A lone tryptophan, set on a helix among leucines, methionines and positively charged side chains, was the landmark of this site on ribosomal RNA small subunit methyltransferase G from Alphaproteobacteria. An 80-residue helical minibinder was modelled against it and changed one substitution at a time, with each variant compared with the best design so far. Nothing was measured in the lab: all structures and binding effects are computational predictions.

The target sequence: MNLVAASTLKDLWRRHMLDSAQLHRYIPKESRVLVDFGSGAGFPGLVLAIMGVPDVHLVESNQRKCAFLREAARVTHTHVTIHCGRAESLTPWPADVVTARALSSLSLLLEYAEPFLTPKTVCLFPKGRGVKEELMETQKTWKIAFDMLYSVTDTQGTILRLEAISRDRAC

The starting binder: NESEDEEIREEFKRLIEEFEELYKKAKNPEFKKEIKEDIRAQKKILRGYEAKELKGFIKLLRKIAKLLKIELRDEKKKKR

A model of the two together, with the target as the first chain:
Amino acid sequence: MNLVAASTLKDLWRRHMLDSAQLHRYIPKESRVLVDFGSGAGFPGLVLAIMGVPDVHLVESNQRKCAFLREAARVTHTHVTIHCGRAESLTPWPADVVTARALSSLSLLLEYAEPFLTPKTVCLFPKGRGVKEELMETQKTWKIAFDMLYSVTDTQGTILRLEAISRDRAC
Amino acid sequence: NESEDEEIREEFKRLIEEFEELYKKAKNPEFKKEIKEDIRAQKKILRGYEAKELKGFIKLLRKIAKLLKIELRDEKKKKR
Repeated sequence: MNLVAASTLKDLWRRHMLDSAQLHRYIPKESRVLVDFGSGAGFPGLVLAIMGVPDVHLVESNQRKCAFLREAARVTHTHVTIHCGRAESLTPWPADVVTARALSSLSLLLEYAEPFLTPKTVCLFPKGRGVKEELMETQKTWKIAFDMLYSVTDTQGTILRLEAISRDRAC
Repeated sequence: NESEDEEIREEFKRLIEEFEELYKKAKNPEFKKEIKEDIRAQKKILRGYEAKELKGFIKLLRKIAKLLKIELRDEKKKKR
């Protein structure tokens, strides 16, 4: 049982852990509540919890991935709250940080994140080569302040940091 | 605390050395390539991050090192 769980972690984590871990320096120091959408194998949310982010919520709709996340948290002795379901089905709460590594479009990620946003919320999204095009499209609907940050693990990738996020029309 | 900072950086350097030893022991070329990429990233992190930021990485790297040791044992057992 423990060997099978350890084998699963070894296959997934050795390739992606540093990709996730590099986000930690961009989390504001007073941050406590982090929401990670589409957590999958625990990237980046579970990694950030291991590094010491205190109140990490992992949102994952796939039941088998949720079972994996529970086992990974147990094996690493890491406290996280796992929400097994769709982001749209959650009763939201204020988040200090929102993360997602899933391949969803930036616009879709902001739709998931919007109910959790506060004026102080920071979003950290690792993105690939198409980030500039995604930003142009997203800004048609969303007003955002952003930085494109260097990835130490992927010279072709960018860490997109967003803040001051609102829709581009009056609510 | 300058003394605490140096202690943290020295621990990080020891972990890099541990990964370098694992690299030398690994036989599978793809596995060696992955360890080498991890080492490269670790060296960038050591150079570019403040000591207090390295504490979280140290926790992670210890867990990664344990997993790599298990993989090396599995590599030797699965000779074909």

In the starting model, the binder's third helix laid F57, L60 and I64 across a greasy patch formed by the target's M17, L18, A21, V47 and M51. Around it, acidic binder residues paired with the target's K10, R14, R15 and R25.

Round 1 made the substitution E34D in the binder's second helix, and predicted affinity stayed about the same. Glutamate had formed salt bridges with the target's R14 and R15 while resting against R15. The shorter aspartate kept the negative charge but directed both its pairing and its packing to R14, and the binder's E71 stopped leaning on the target's K10. Reaching R15 from here appeared optional, and the starting design was retained.

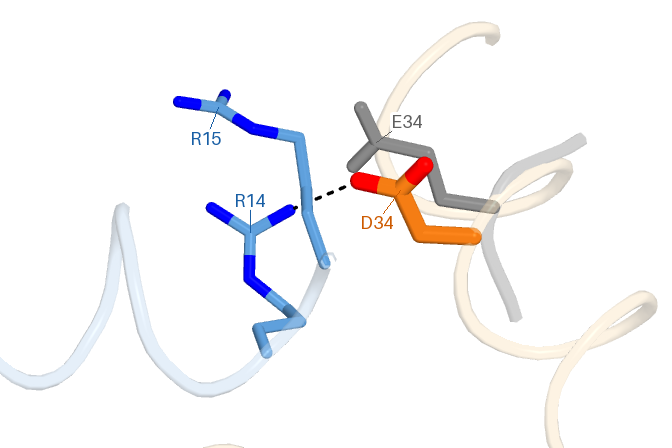
E34D is shown with the old side chain in gray, the new one in orange and the target's R14 and R15 in blue. Throughout, dashed lines are the polar contacts of just the one model drawn; some don't hold up in repeat predictions, and the text doesn't count them.

In round 2, E53N in the third helix was predicted to diminish binding. The glutamate had made a salt bridge with the target's R25, and neutral asparagine cannot supply that charge pairing. This was a plausible cause, although the variant could not be placed reliably on the target. E53 stayed.

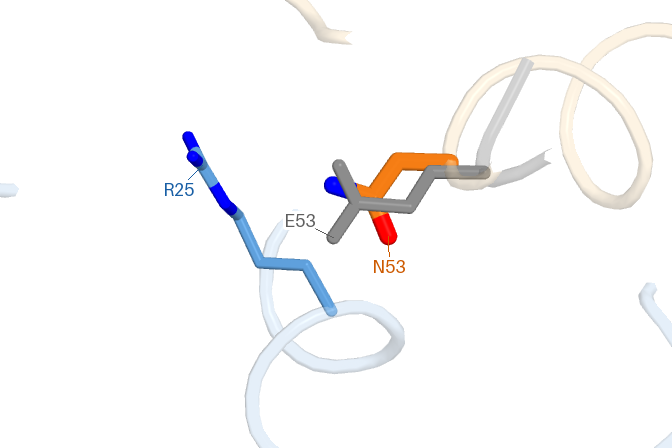
E53N is shown beside the target's R25.

Round 3 tried K52A, one position earlier, with no appreciable effect on predicted affinity. The lysine had been near the target's K29, a potentially repulsive arrangement, whereas alanine made no lasting contact. Elsewhere, the salt bridge from the binder's D74 to the target's K10 disappeared. Any relief from removing the like charge may have been small or offset, and the substitution was not kept.

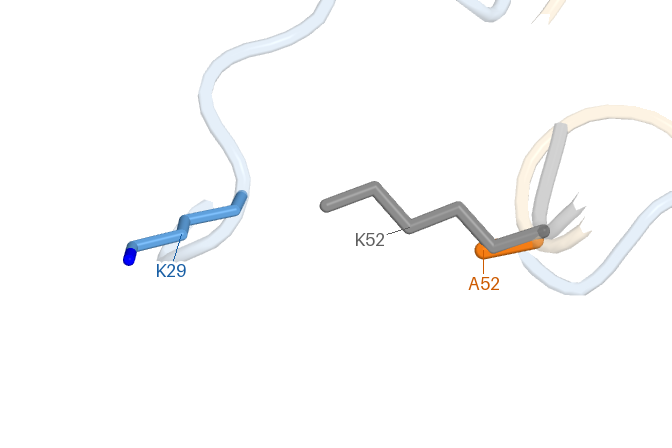
K52A is shown with the target's K29.

L67W, farther along the third helix, performed about as well in silico as the starting design in round 4. Leucine had nestled against the target's L9 and K10, while the larger tryptophan met T8 and L12 instead. The binder's D74 again lost its salt bridge. One set of packing partners seemed to have been traded for another of similar worth, so leucine remained.

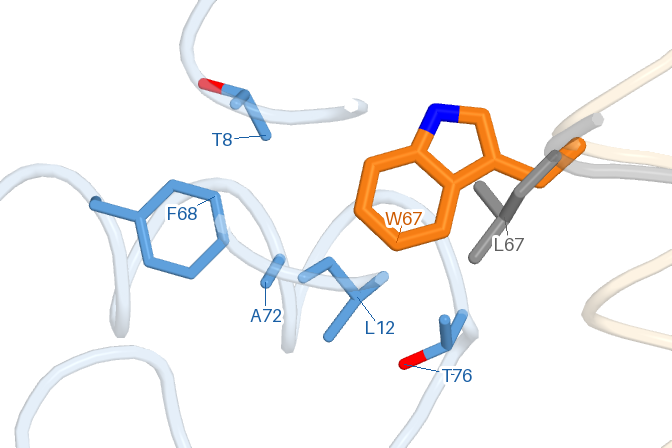
L67W is shown with the old binder laid onto the new pose, among the target's T8, L12, F68, A72 and T76.

Round 5 introduced E71Y in the same helix, and the predicted stability of the complex hardly moved. Glutamate had lain against the target's K10 and paired with R14. Tyrosine only grazed the target's A6 and K10, and the bridge from the binder's D74 was lost too. These charge pairs apparently contributed little on balance. The variant was set aside.

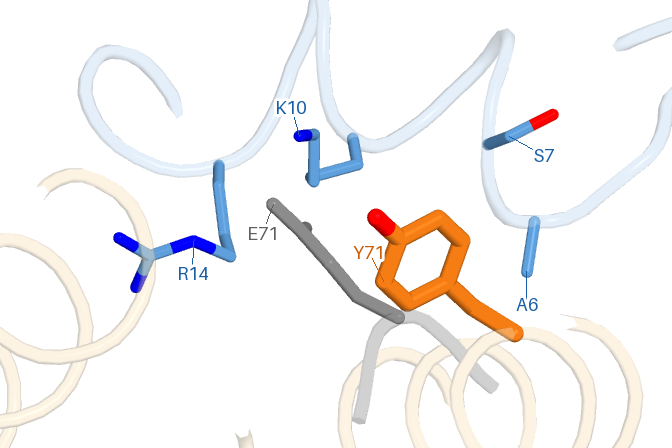
E71Y is shown near the target's A6, S7, K10 and R14.

With E53Y in round 6, predicted affinity decreased. An aromatic ring can stack against arginine, but no dependable model emerged to show tyrosine doing so with the target's R25. A small neutral residue and a large one had now both fallen short of glutamate, suggesting that its charge was what counted. The substitution was dropped.

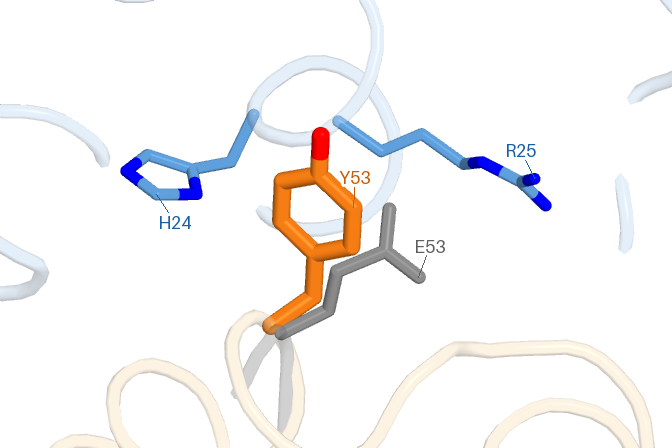
E53Y is shown alongside the target's H24 and R25.

Round 7 tested L67Y, which underperformed in silico and was discarded. The binding arrangement was too uncertain to say what replaced leucine's contacts with the target's L9 and K10. Bulk alone was a poor explanation, since tryptophan had been tolerated here. Tyrosine's hydroxyl may have been awkward to accommodate, but the contacts did not settle the matter.

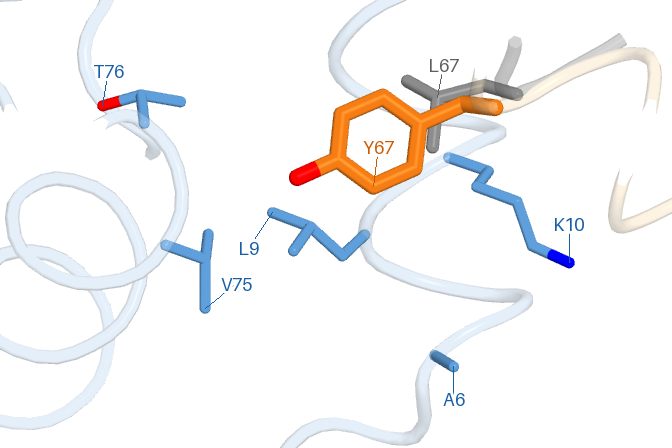
L67Y is shown amid the target's A6, L9, K10, V75 and T76.

F57L, in the third helix, left predicted binding essentially unchanged in round 8. Phenylalanine had spread across the target's L18, A21, Q22 and M51, while leucine reached only M51. The binder's E71 and D74 also gave up contacts with the target's K10. Leucine preserved the hydrophobic character of the position, but why so much lost contact cost so little was unclear. F57 was retained.

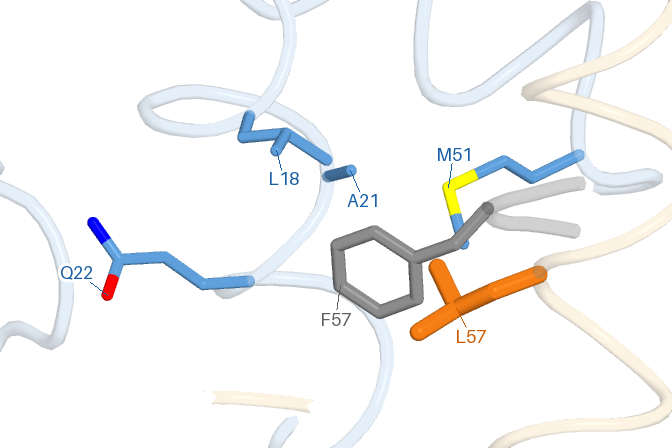
F57L is shown with the target's L18, A21, Q22 and M51.

Round 9 placed G56P early in the third helix, and predicted affinity increased sharply. Glycine, with no side chain, had only brushed the target's M51. Proline's ring sat against both M51 and the target's H24, extending the binder's cover of the hydrophobic patch. Proline often disrupts helices, but it can be accommodated near their beginnings, and its rigidity may have helped fix the local backbone. The gain came despite the loss of the salt bridge from the binder's D74, and this variant became the best design so far.

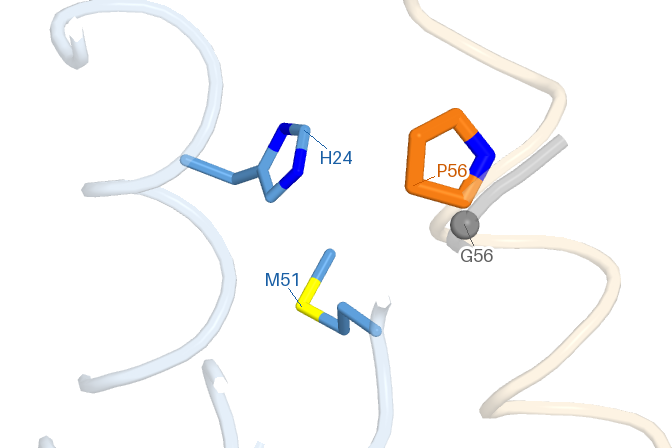
G56P is shown next to the target's H24 and M51.

Made on that new background, L68Q in round 10 was predicted to destabilize the complex severely. This third-helix leucine had no persistent contact with the target, and the glutamine variant gave no trustworthy placement, so direct contacts did not explain the result. Leucine may have supported the binder's own hydrophobic packing, a job that a polar amide does poorly. L68 was kept.

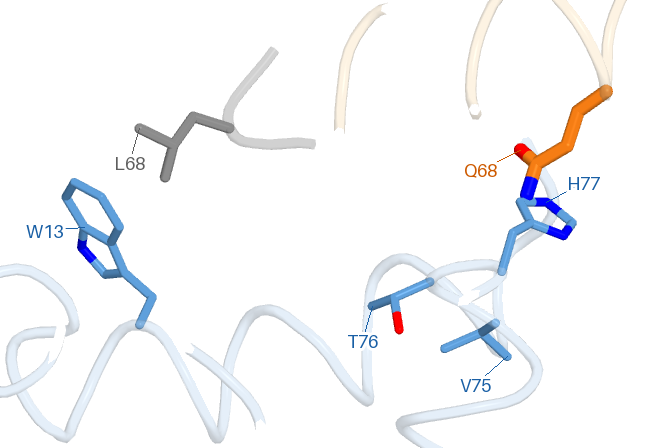
The L68Q variant is laid onto the earlier design's pose, with the target's W13, V75, T76 and H77.

Round 11 brought L60S, also in the third helix, which was expected to reduce affinity. Leucine had fitted against the target's V47, I50 and M51, whereas the small, polar serine held on to M51 alone. The binder shifted, bringing its Q42 onto the target's L18 and its L61 onto the target's M17. Those new contacts apparently could not make up for the lost hydrophobic packing, and the variant was rejected.

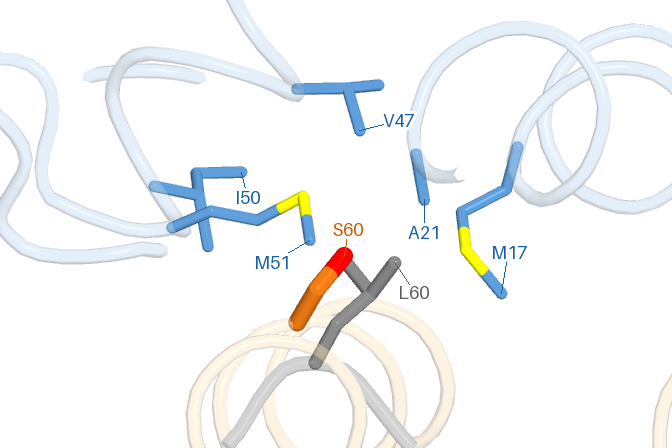
L60S is shown among the target's M17, A21, V47, I50 and M51.

E53K underperformed by a wide margin in silico in round 12. Glutamate had both lain along the target's R25 and formed a salt bridge with it. Lysine scarcely met that arginine, and the binder moved on the target. Reversing the charge probably turned attraction into repulsion, in keeping with the losses predicted for the neutral replacements. Glutamate again stayed.

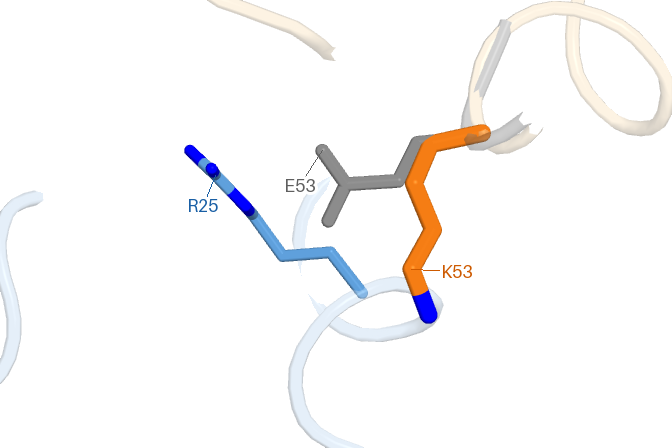
E53K is shown with the target's R25.

In round 13, L60Q was predicted to diminish binding greatly, and it was not adopted. Glutamine is much closer to leucine in size than serine is, yet no convincing bound arrangement was found for it. Taken together, the two substitutions suggested that the target's V47, I50 and M51 needed a nonpolar partner, and that length alone would not do.

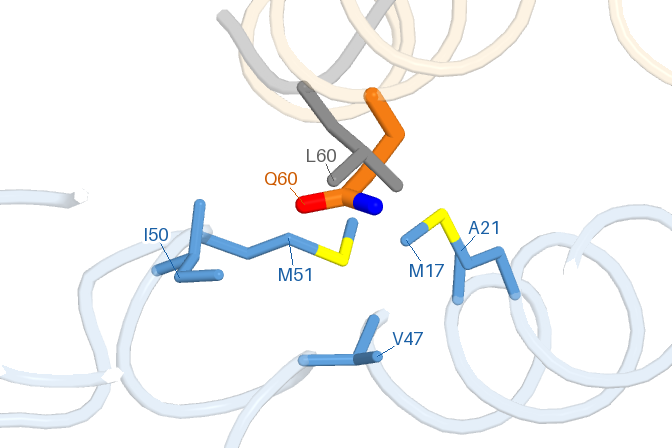
L60Q is shown with the target's M17, A21, V47, I50 and M51.

Round 14 made Y49E in the loop between the second and third helices, and predicted affinity decreased steeply. Tyrosine had rested against the target's R25. The new glutamate formed a salt bridge with that arginine, but the binder's E53 lost both its own bridge and its packing there. The two acids seemed to compete for one partner, so the design sacrificed an aromatic surface merely to relocate a charge pair. Y49 remained.

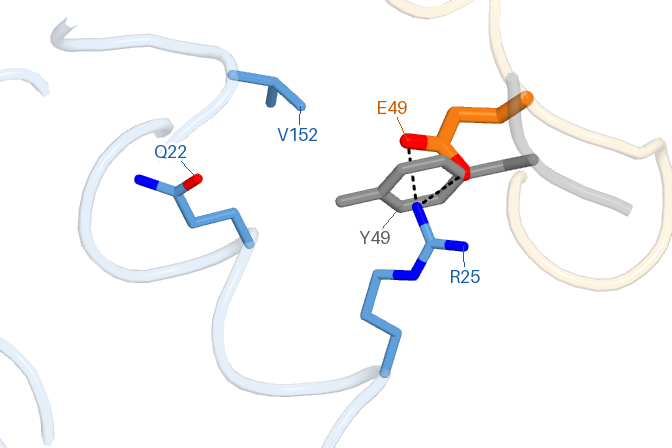
Y49E is shown beside the target's Q22, R25 and V152.

A41K, in the second helix, was expected to enhance affinity in round 15. Alanine had only just reached the target's L18 and T153. Lysine packed against both and formed a salt bridge with the target's D19. Each part of the side chain appeared useful, with the hydrocarbon stem covering nonpolar surface and the charged tip finding an acid on an otherwise rather basic site. A41K joined G56P in the best design so far.

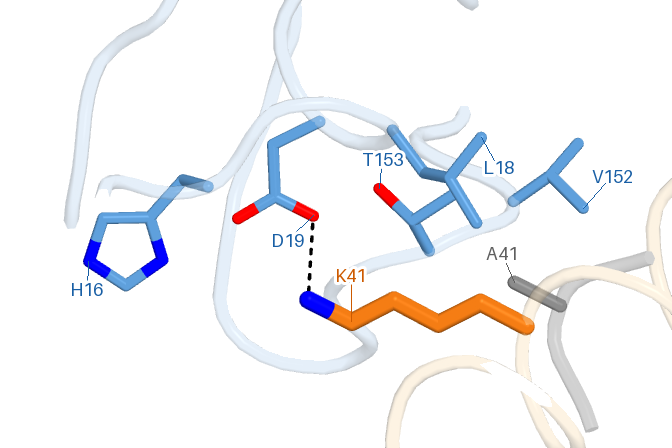
A41K is shown among the target's H16, L18, D19, V152 and T153.

Round 16 tried D38S, about one helical turn away, and it was predicted to stabilize the complex. Aspartate had pressed against the target's W13 and L18, while serine made only glancing contact with M17 and L18. Less contact can be an advantage when the chemistry is mismatched. Holding a carboxylate against hydrophobic groups strips away its water without offering a countercharge, and the small, neutral serine probably eased that penalty. D38S was carried forward.

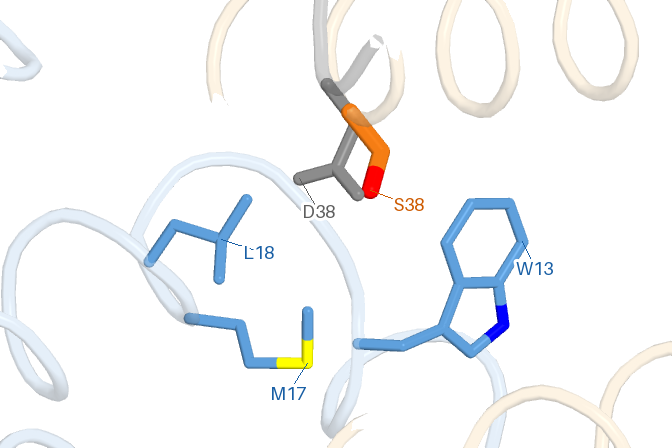
D38S is shown near the target's W13, M17 and L18.

D74E, toward the end of the third helix, made little difference to predicted affinity in round 17. Aspartate had skimmed the target's A6, and the longer glutamate skimmed L3 instead, while the binder's L67 picked up packing against the target's L9. Neither acid engaged the target firmly, which fitted a peripheral role. The substitution was left out.

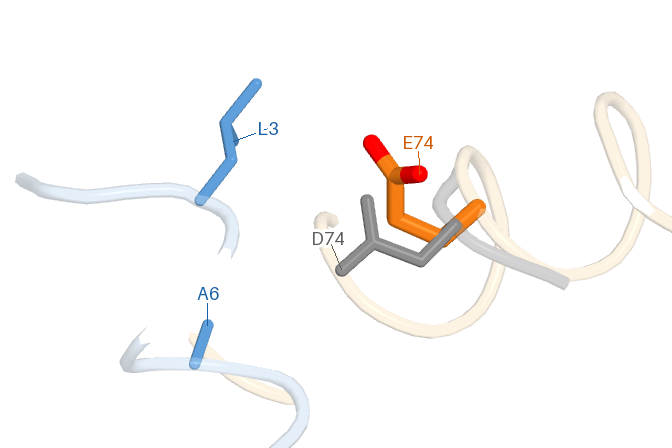
D74E is shown with the target's L3 and A6.

The best design overall combined G56P, A41K and D38S. It far outperformed the starting binder in silico, and its interface was modelled with confidence.

Its sequence: NESEDEEIREEFKRLIEEFEELYKKAKNPEFKKEIKESIRKQKKILRGYEAKELKPFIKLLRKIAKLLKIELRDEKKKKR

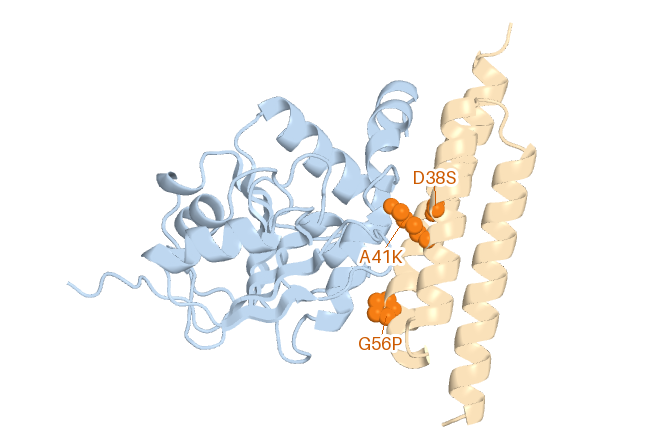
The whole final complex is shown with the target in pale blue, the binder in pale orange and the side chains that differ from the start as orange spheres.

For this target, the predictions favored a hydrophobic centre with a few well-placed charges around it. In the final model, the binder's L60 covered the target's M17, V47, I50 and M51, with P56 against H24 and M51, and F57 against L18, A21, Q22 and M51. Binder position 60 called for a nonpolar side chain, position 56 strongly preferred proline to glycine, and position 57 accepted phenylalanine or leucine. The target's tryptophan, W13, was surrounded by the binder's F31, E34, I35, I64 and L68 and made a hydrogen bond with E71. Of those tested, L68 was the sensitive one, even before it showed a steady contact. Nearby, small, neutral serine was preferred to aspartate at binder position 38.

Around that centre, the predictions favored lysine at binder position 41 to reach the target's D19, and glutamate at 53 with tyrosine at 49 to hold the target's R25. The substitutions tried at binder positions 34, 52, 71 and 74 mattered little. The changes to avoid, by these computations, were polar residues at binder positions 60 and 68, tyrosine at 67, a neutral or positive residue at 53, and a competing acid at 49.